# Side-chain requirements for a minibinder against HyaF

The site chosen on the hydrogenase-1 operon protein HyaF, from Alphaproteobacteria, posed a problem of mixed chemistry. It combined helices with long loops, and placed leucines and prolines close to hydroxyl groups, exposed backbone and an acidic side chain. A binder had to cover the nonpolar surface without depriving the polar groups of hydrogen-bonding partners. All structures and outcomes described here were predicted by a structural model and, though plausible, have not been verified by experiment.

Target sequence: MSHKIFEAPPSDPKGLTTGLADAVIPEIASLLDDLIENGNEGAIDLRSLPMTDADRDALREKLGTGEVRATLEVAGTSTIEETAIRGVWWIRHEAGDGQIANEQIAITLLPDILRTHPDDLPQGRARLEELLNPSEPEETDL

Starting design, a 63-residue minibinder: SPPYELTIEEPKLIAKEGDHELYILNAQLRNKKTGMILPFAAELSKEEAIALKKNIEEVMANQ

Predicted starting complex, target first:
């Protein structure tokens, strides 16, 4: 037993753990079962939970780190991190001012934000055309 | 609508040693879609328990 239970830390609640990190694990398991059994993707919106910063750190520690990490710099910063649990991803979006706009645990084979959508392919082909047919400089006489 | 329903208790004294008091704040969330219960609790000082309870209620009110 820790003797620290009788210390009076600061009244700031952001450094306190509440056990929500442990409480979320069964919900992740249920969503992962649904993905396995029915192919249904899911998510837990961490902003809808009253997690403290310490709770978030504890959850991140529990889920661990996997093999994939991506960063998108589009109107802010999005990080997409595979956890040590296959099919479970930590996704966080920070606005341009650094405030967290969205944070979630995604249960999926591949987060959709990482997917090239077919509707974007024509634009990609058009940009590639510039490499195939570069603008010609004014011809010089030989 | 908010995806979770909060039930939260008043902080309760659970231990006292000299001038130091230990409180417990018990709470739960119910997932409205699945009915799953997410119980959680913290053992902390009285001042911490009051501050944490206020913070939890504030977060849930802003859903």
């Amino acid at each position: 037993m820790s003797h620290k239970i009788f210390e009076a830390p600061p009244s700031d609640p952001k450094g306190l753990t509440t056990g929500l990190a442990d409480a979320v694990i069964p919900e992740i398991a249920s969503l992962l079962d649904d993905l396995i059994e029915n192919g249904n993707e899911g998510a837990i919106d961490l902003r809808s939970l009253p997690m403290t910063d310490a709770d978030r750190d504890a959850l991140r520690e529990k889920l661990g780190t996997g093999e994939v990490r991506a960063t998108l710099e589009v109107a802010g910063t999005s990080t997409i991190e595979e956890t040590a649990i296959r099919g479970v991803w930590w996704i966080r979006h920070e606005a341009g001012d650094g405030q967290i706009a969205n944070e979630q645990i995604a249960i999926t084979l591949l987060p959709d934000i990482l997917r090239t959508h077919p509707d974007d392919l024509p634009q990609g082909r058009a940009r590639l055309e510039e490499l195939l047919n570069p603008s010609e400089p004014e011809e010089t006489d030989l | 609508s908010p995806p979770y329903e909060l039930t939260i208790e008043e902080p309760k004294l659970i231990a006292k040693e000299g001038d130091h008091e230990l409180y417990i704040l018990n709470a739960q969330l119910r997932n409205k879609k699945t009915g799953m219960i997410l119980p959680f609790a913290a053992e902390l000082s009285k001042e911490e328990a009051i501050a944490l309870k206020k913070n939890i209620e504030e977060v849930m009110a802003n859903q």

The binder presented a sheet and a helix to the target. Its fourth strand lay against the target's Thr18 loop, where binder Ala41 made a backbone hydrogen bond, and against the helix bearing Ala23, Val24 and Glu27. The binder's own helix passed over target Pro13 and Pro50. Each candidate was made from the running best and compared with it. Substituted positions always belong to the binder.

## The fourth strand and the helix over Pro50

The first candidate, Leu38Trp, replaced a strand leucine that rested on target Ala23 and Val24. The substitution was computed to be strongly unfavorable. No reliable binding arrangement emerged, suggesting that the rigid indole was too large for the space against the target helix.

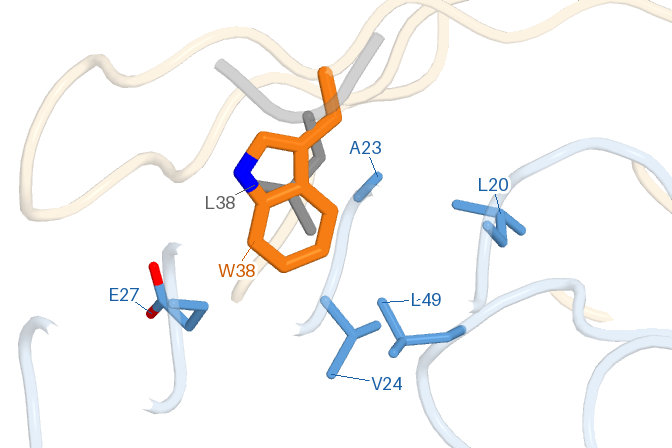
Leu38Trp near target Ala23, Val24 and Glu27, with the old side chain in gray, the new one in orange and target residues in blue. The close-ups each come from a single predicted structure, whose polar contacts are dashed; a bond that most other predictions lack is treated as absent in the text.

Val59Thr introduced a hydroxyl group at a helix position that contacted target Pro50. Predicted affinity was essentially unchanged. Threonine kept the proline contact, probably because its branched shape resembles that of valine.

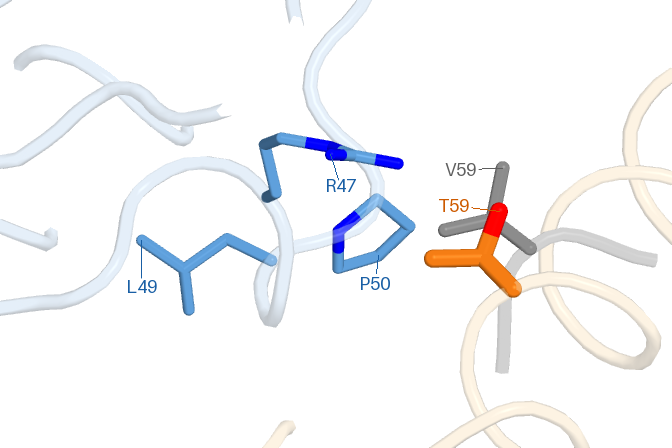
Val59Thr beside target Arg47, Leu49 and Pro50.

One helical turn earlier, Ile56 also lay on target Pro50, and the next candidate carried Ile56Tyr. It ranked far lower. Tyrosine still reached the proline, but binder Tyr4 lost its contact with target Ser48, and binder Leu38 its contact with Val24. The larger ring may have disturbed the seating of the binder.

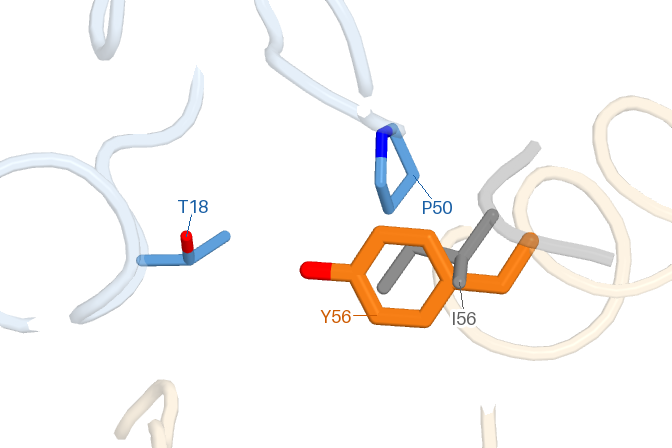
Ile56Tyr with target Thr18 and Pro50.

Leu38Met placed an unbranched side chain where leucine met target Ala23 and Val24. This was predicted to be tolerated, with no clear gain. Methionine retained both contacts, as might be expected of a flexible nonpolar residue of similar volume.

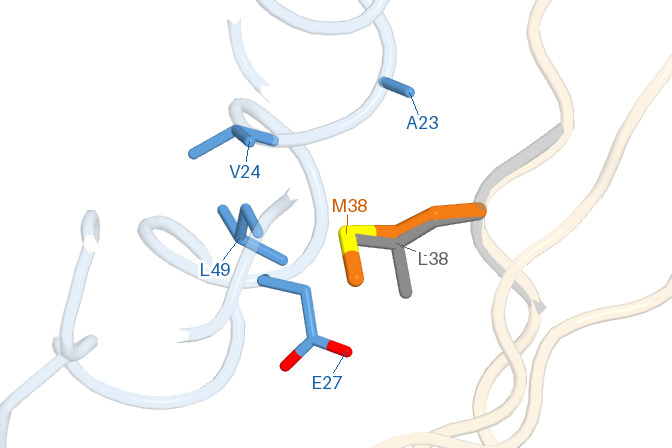
Leu38Met against target Ala23, Val24, Glu27 and Leu49.

Met36Ala shortened a residue of the same strand that lay across target Pro26 and Glu27. The candidate ranked level with the running best. Alanine only grazed Glu27, and some neighboring contacts also lapsed, so the methionine's packing appeared to contribute little.

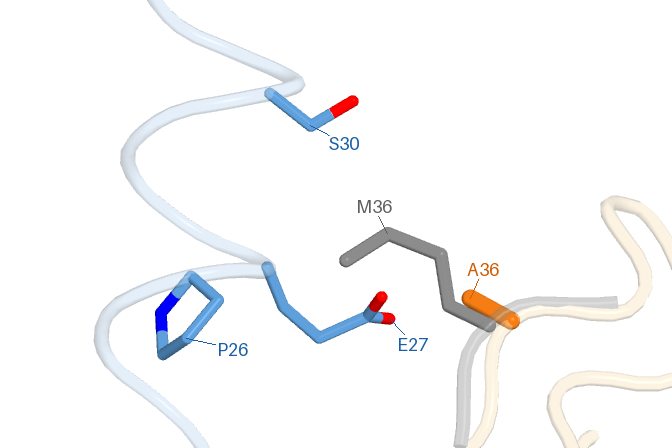
Met36Ala near target Pro26, Glu27 and Ser30.

## The surface around Thr18 and the adjoining helix

Binder Phe40 bridged target Thr18, Leu20 and Pro50, and Phe40Glu exchanged its ring for a carboxylate-bearing chain. Predicted affinity decreased sharply. Glutamate formed a hydrogen bond to Thr18 but no longer contacted Leu20 or Pro50. That bond probably could not repay the lost nonpolar packing and the cost of partly burying a charge.

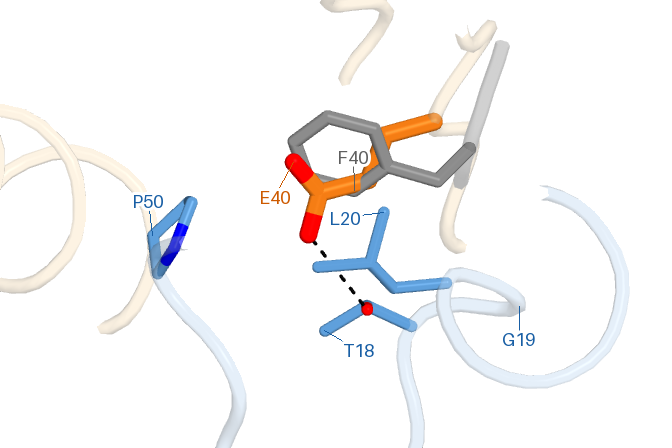
Phe40Glu among target Thr18, Gly19, Leu20 and Pro50.

Leu52Trp enlarged a helix residue that touched target Pro13. The effect was computed to be neutral. Tryptophan reached Thr18 as well as Pro13, while binder Pro3 and Tyr4 lost contact with target Ser48, and binder Leu29 with Pro50. There seemed to be room for the ring, but gains and losses may have cancelled.

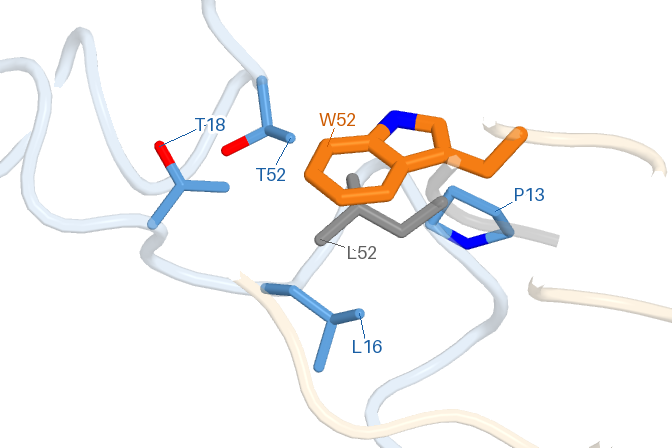
Leu52Trp with target Pro13, Leu16, Thr18 and Thr52.

In the fourth strand, Ala42 made only glancing contact with target Thr17 and Thr18. The substitution Ala42Leu was predicted to be severely damaging, and the complex could no longer be modelled with confidence. Because this position adjoins the backbone hydrogen bond between binder Ala41 and target Thr18, a larger side chain plausibly held the two backbones apart.

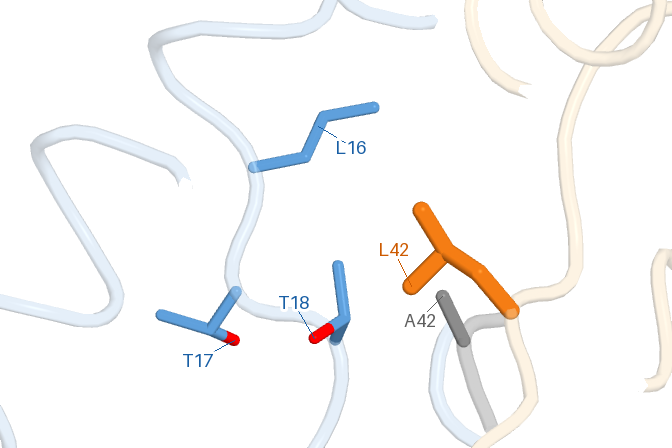
Ala42Leu next to target Leu16, Thr17 and Thr18.

Met36His put an imidazole where methionine covered target Pro26 and Glu27. The ranking scarcely moved. Histidine kept both contacts and added a hydrogen bond to Glu27, while binder Tyr4 lost some packing against that glutamate and Ser48. Taken with the alanine result, this suggested a permissive position, perhaps exposed enough that a hydrogen bond offered little advantage over water.

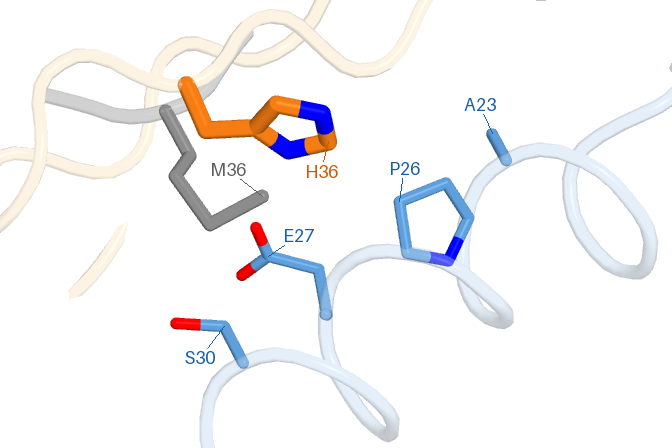
Met36His beside target Ala23, Pro26, Glu27 and Ser30.

Phe40Asn substituted a small, neutral amide for the ring that spanned target Thr18, Leu20 and Pro50. This candidate ranked lower, though by less than the glutamate variant. Asparagine retained only the Leu20 contact, and binder Leu29 now touched that leucine too. The comparison suggested that losing the ring was costly in itself, and that a charge added to the cost.

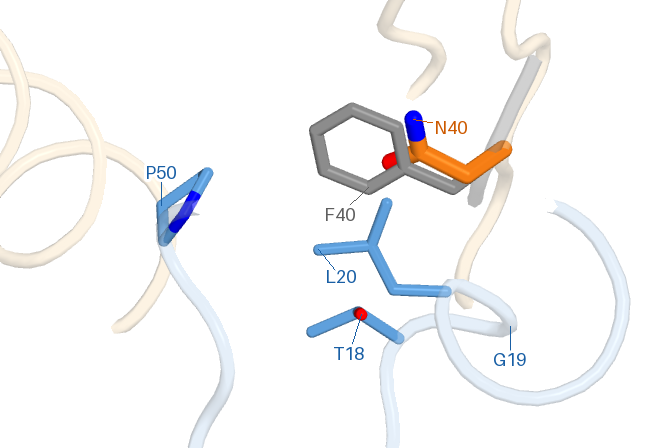
Phe40Asn with target Thr18, Gly19, Leu20 and Pro50.

## The first strand and the loops it adjoins

Tyr4, in the binder's first strand, formed a hydrogen bond to target Glu27 and lay against Glu27, Ser48 and Leu49. With Tyr4Trp, predicted affinity increased, and this candidate became the running best. Tryptophan stayed against Ser48 and Leu49 but took Ser48 as its hydrogen-bond partner, and binder Asn31 also lost its bond to Glu27. Elsewhere, binder Phe40, Ala42 and Leu52 gained contacts with target Gly19, Thr18 and Leu16, respectively. The benefit may therefore have come partly from closer seating on the Thr18 loop.

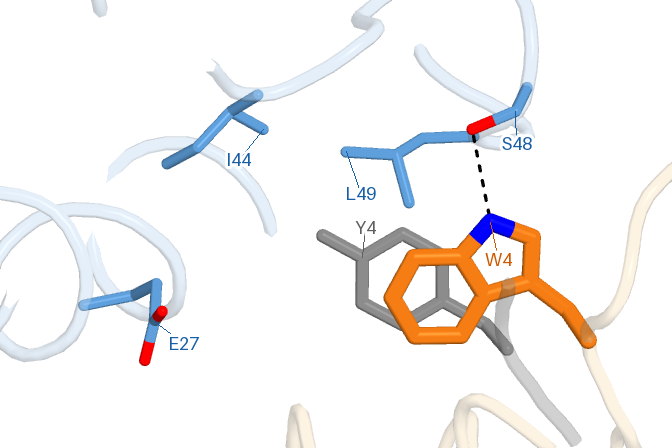
Tyr4Trp near target Glu27, Ile44, Ser48 and Leu49.

In the Trp4 background, Phe40 rested on target Thr18, Gly19 and Leu20, and Phe40Gly removed its side chain altogether. The change was computed to be highly unfavorable, and the model found no dependable placement for the binder. Glycine probably left a cavity and may also have loosened the strand. All three replacements thus pointed to a need for substantial nonpolar bulk here.

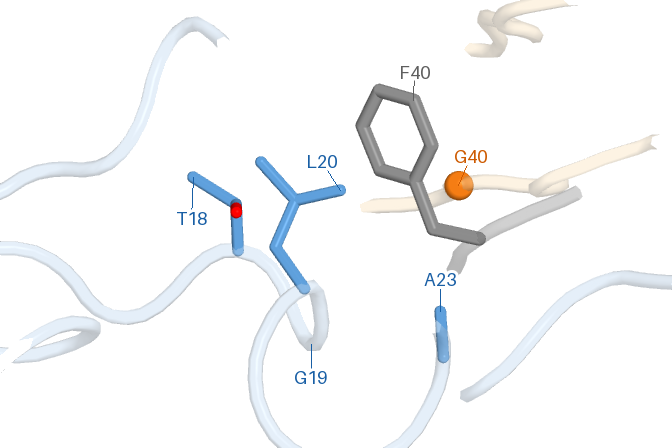
Phe40Gly with target Thr18, Gly19, Leu20 and Ala23.

## The binder's helix and its neighboring strands

The next candidate combined Asn55Trp and Val59His, at helix positions that had touched target Pro13 and Pro50, respectively. The pair was predicted to be advantageous and was carried forward with Trp4 in the new running best. Trp55 kept the Pro13 contact and extended across Pro50, Met51 and Thr52, while His59 remained on Pro50. Aromatic rings pack well against proline, and the indole's bridging of two target loops offered a plausible explanation. Neither substitution was tested alone, however, so the gain could not be assigned to either.

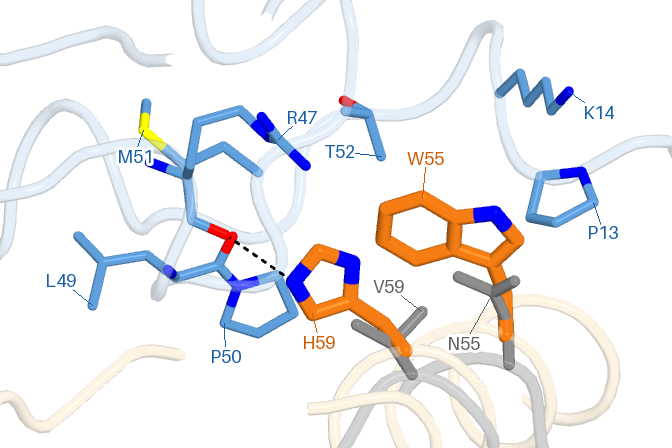
Asn55Trp and Val59His with target Pro13, Arg47, Leu49, Pro50, Met51 and Thr52.

Met60Trp added an indole at another helix position that contacted target Pro50. It ranked far below the running best. Tryptophan still touched the proline and found no new partner, so the contacts did not explain the decline. Crowding was possible, as with tyrosine at position 56.

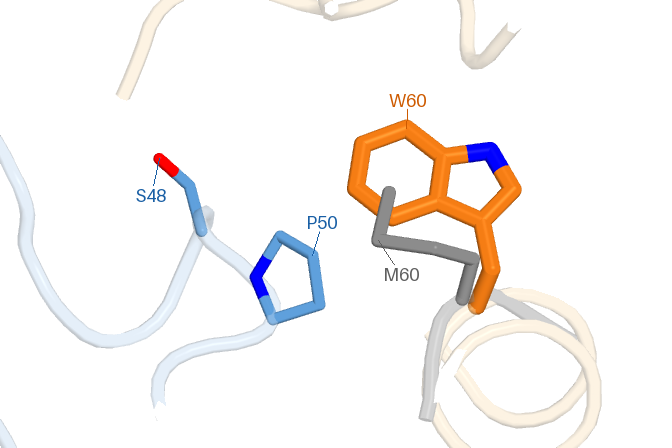
Met60Trp beside target Ser48 and Pro50.

In the running best, binder Leu38 lay against target Leu49, and Leu38His offered a polar ring in its place. Predicted affinity decreased. Histidine instead contacted Ala23, Pro26 and Glu27, forming a hydrogen bond to the glutamate, and the binder shifted on the target. Its Ser1 reached target Asp45, while its Phe40 lost contact with Gly19. Together with the tryptophan and methionine results, this suggested that position 38 suited a medium-sized, flexible, nonpolar side chain.

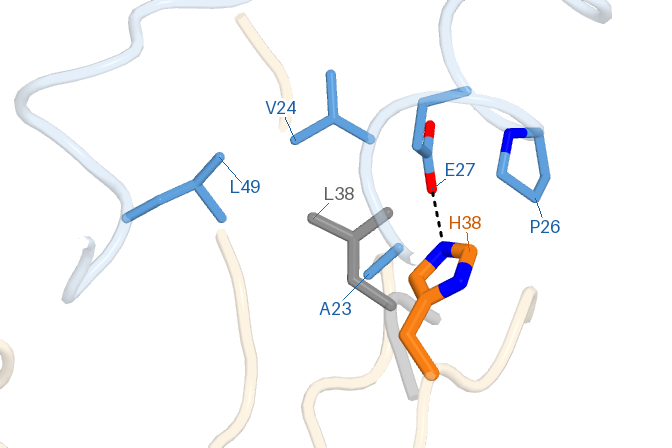
Leu38His among target Ala23, Val24, Pro26, Glu27 and Leu49.

Ala49Leu altered a helix residue that had no persistent contact with the target. The substitution was predicted to be very damaging. Leucine did not engage the target either, and the only new contact, between binder Ala51 and target Ser11, did not account for the result. The added bulk may have disrupted packing within the binder.

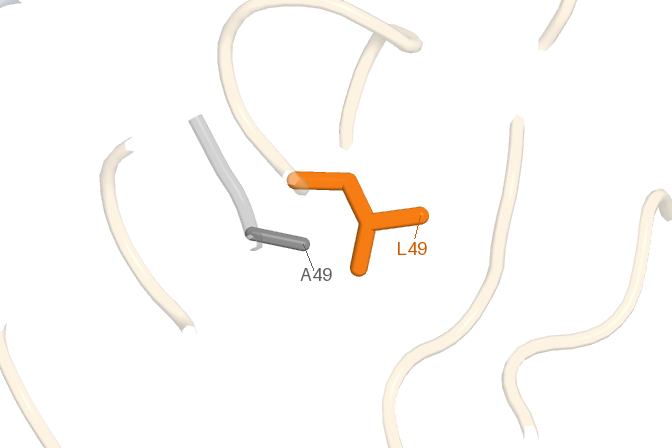
Ala49Leu, with no target residue close enough to be drawn.

Trp4Tyr restored the original residue where tryptophan lay on target Ser48 and Leu49 and formed a hydrogen bond to Ser48, now with Trp55 and His59 present. This candidate ranked higher and became the running best. Binder Tyr4 and Asn31 again formed hydrogen bonds to target Glu27, and binder Met36 and Leu38 regained contact with Pro26 and Ala23. The preference at position 4 had therefore reversed. The altered helix may have secured the target's loops well enough that engaging Glu27 became the greater benefit.

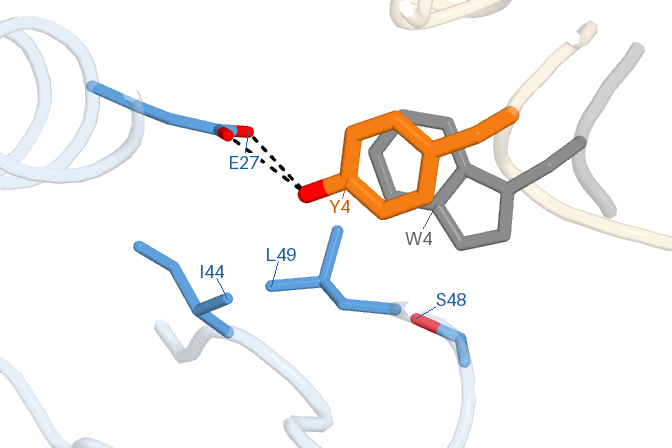
Trp4Tyr with target Glu27, Ile44, Ser48 and Leu49.

## The resulting interface

The best design overall differed from the start only by Asn55Trp and Val59His. It ranked far higher than the starting design, and its interface was predicted with confidence. In this complex, binder His59 also formed hydrogen bonds to the backbone of target Arg47 and Leu49.

Final sequence: SPPYELTIEEPKLIAKEGDHELYILNAQLRNKKTGMILPFAAELSKEEAIALKKWIEEHMANQ

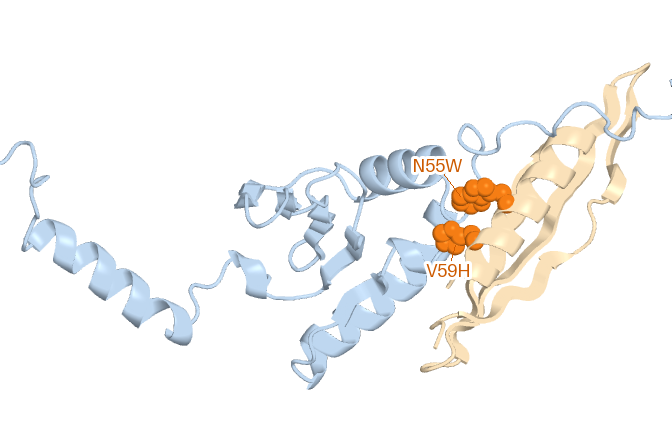
The whole final complex, with the target in pale blue, the binder in pale orange and the side chains that differ from the start as orange spheres.

## What the predictions favor against HyaF

Along the binder's fourth strand, the predictions favored phenylalanine at position 40 over target Thr18, Gly19 and Leu20, and leucine or methionine at position 38 against Ala23 and Val24. They also favored a small residue at position 42, next to the backbone hydrogen bond with target Thr18.

On the binder's helix, the preferred arrangement combined Trp55, spanning target Pro13 and the Pro50 loop, with His59, which could bond to that loop's backbone. Ile56 and Met60 completed the cover of target Pro50 and were favored over the aromatic replacements tried. With this helix, tyrosine was preferred at position 4, where it joined binder Asn31 in bonding to target Glu27, although tryptophan had been preferred with the original helix. Binder positions 36 and 52 accepted the alternatives tested without computed benefit.

The predictions argued against polar residues or glycine at binder position 40, tryptophan or histidine at 38, large rings at 56 and 60, and leucine in place of the alanines at 42 and 49. At positions 38 and 40, a new hydrogen bond did not compensate for giving up a well-fitted nonpolar side chain.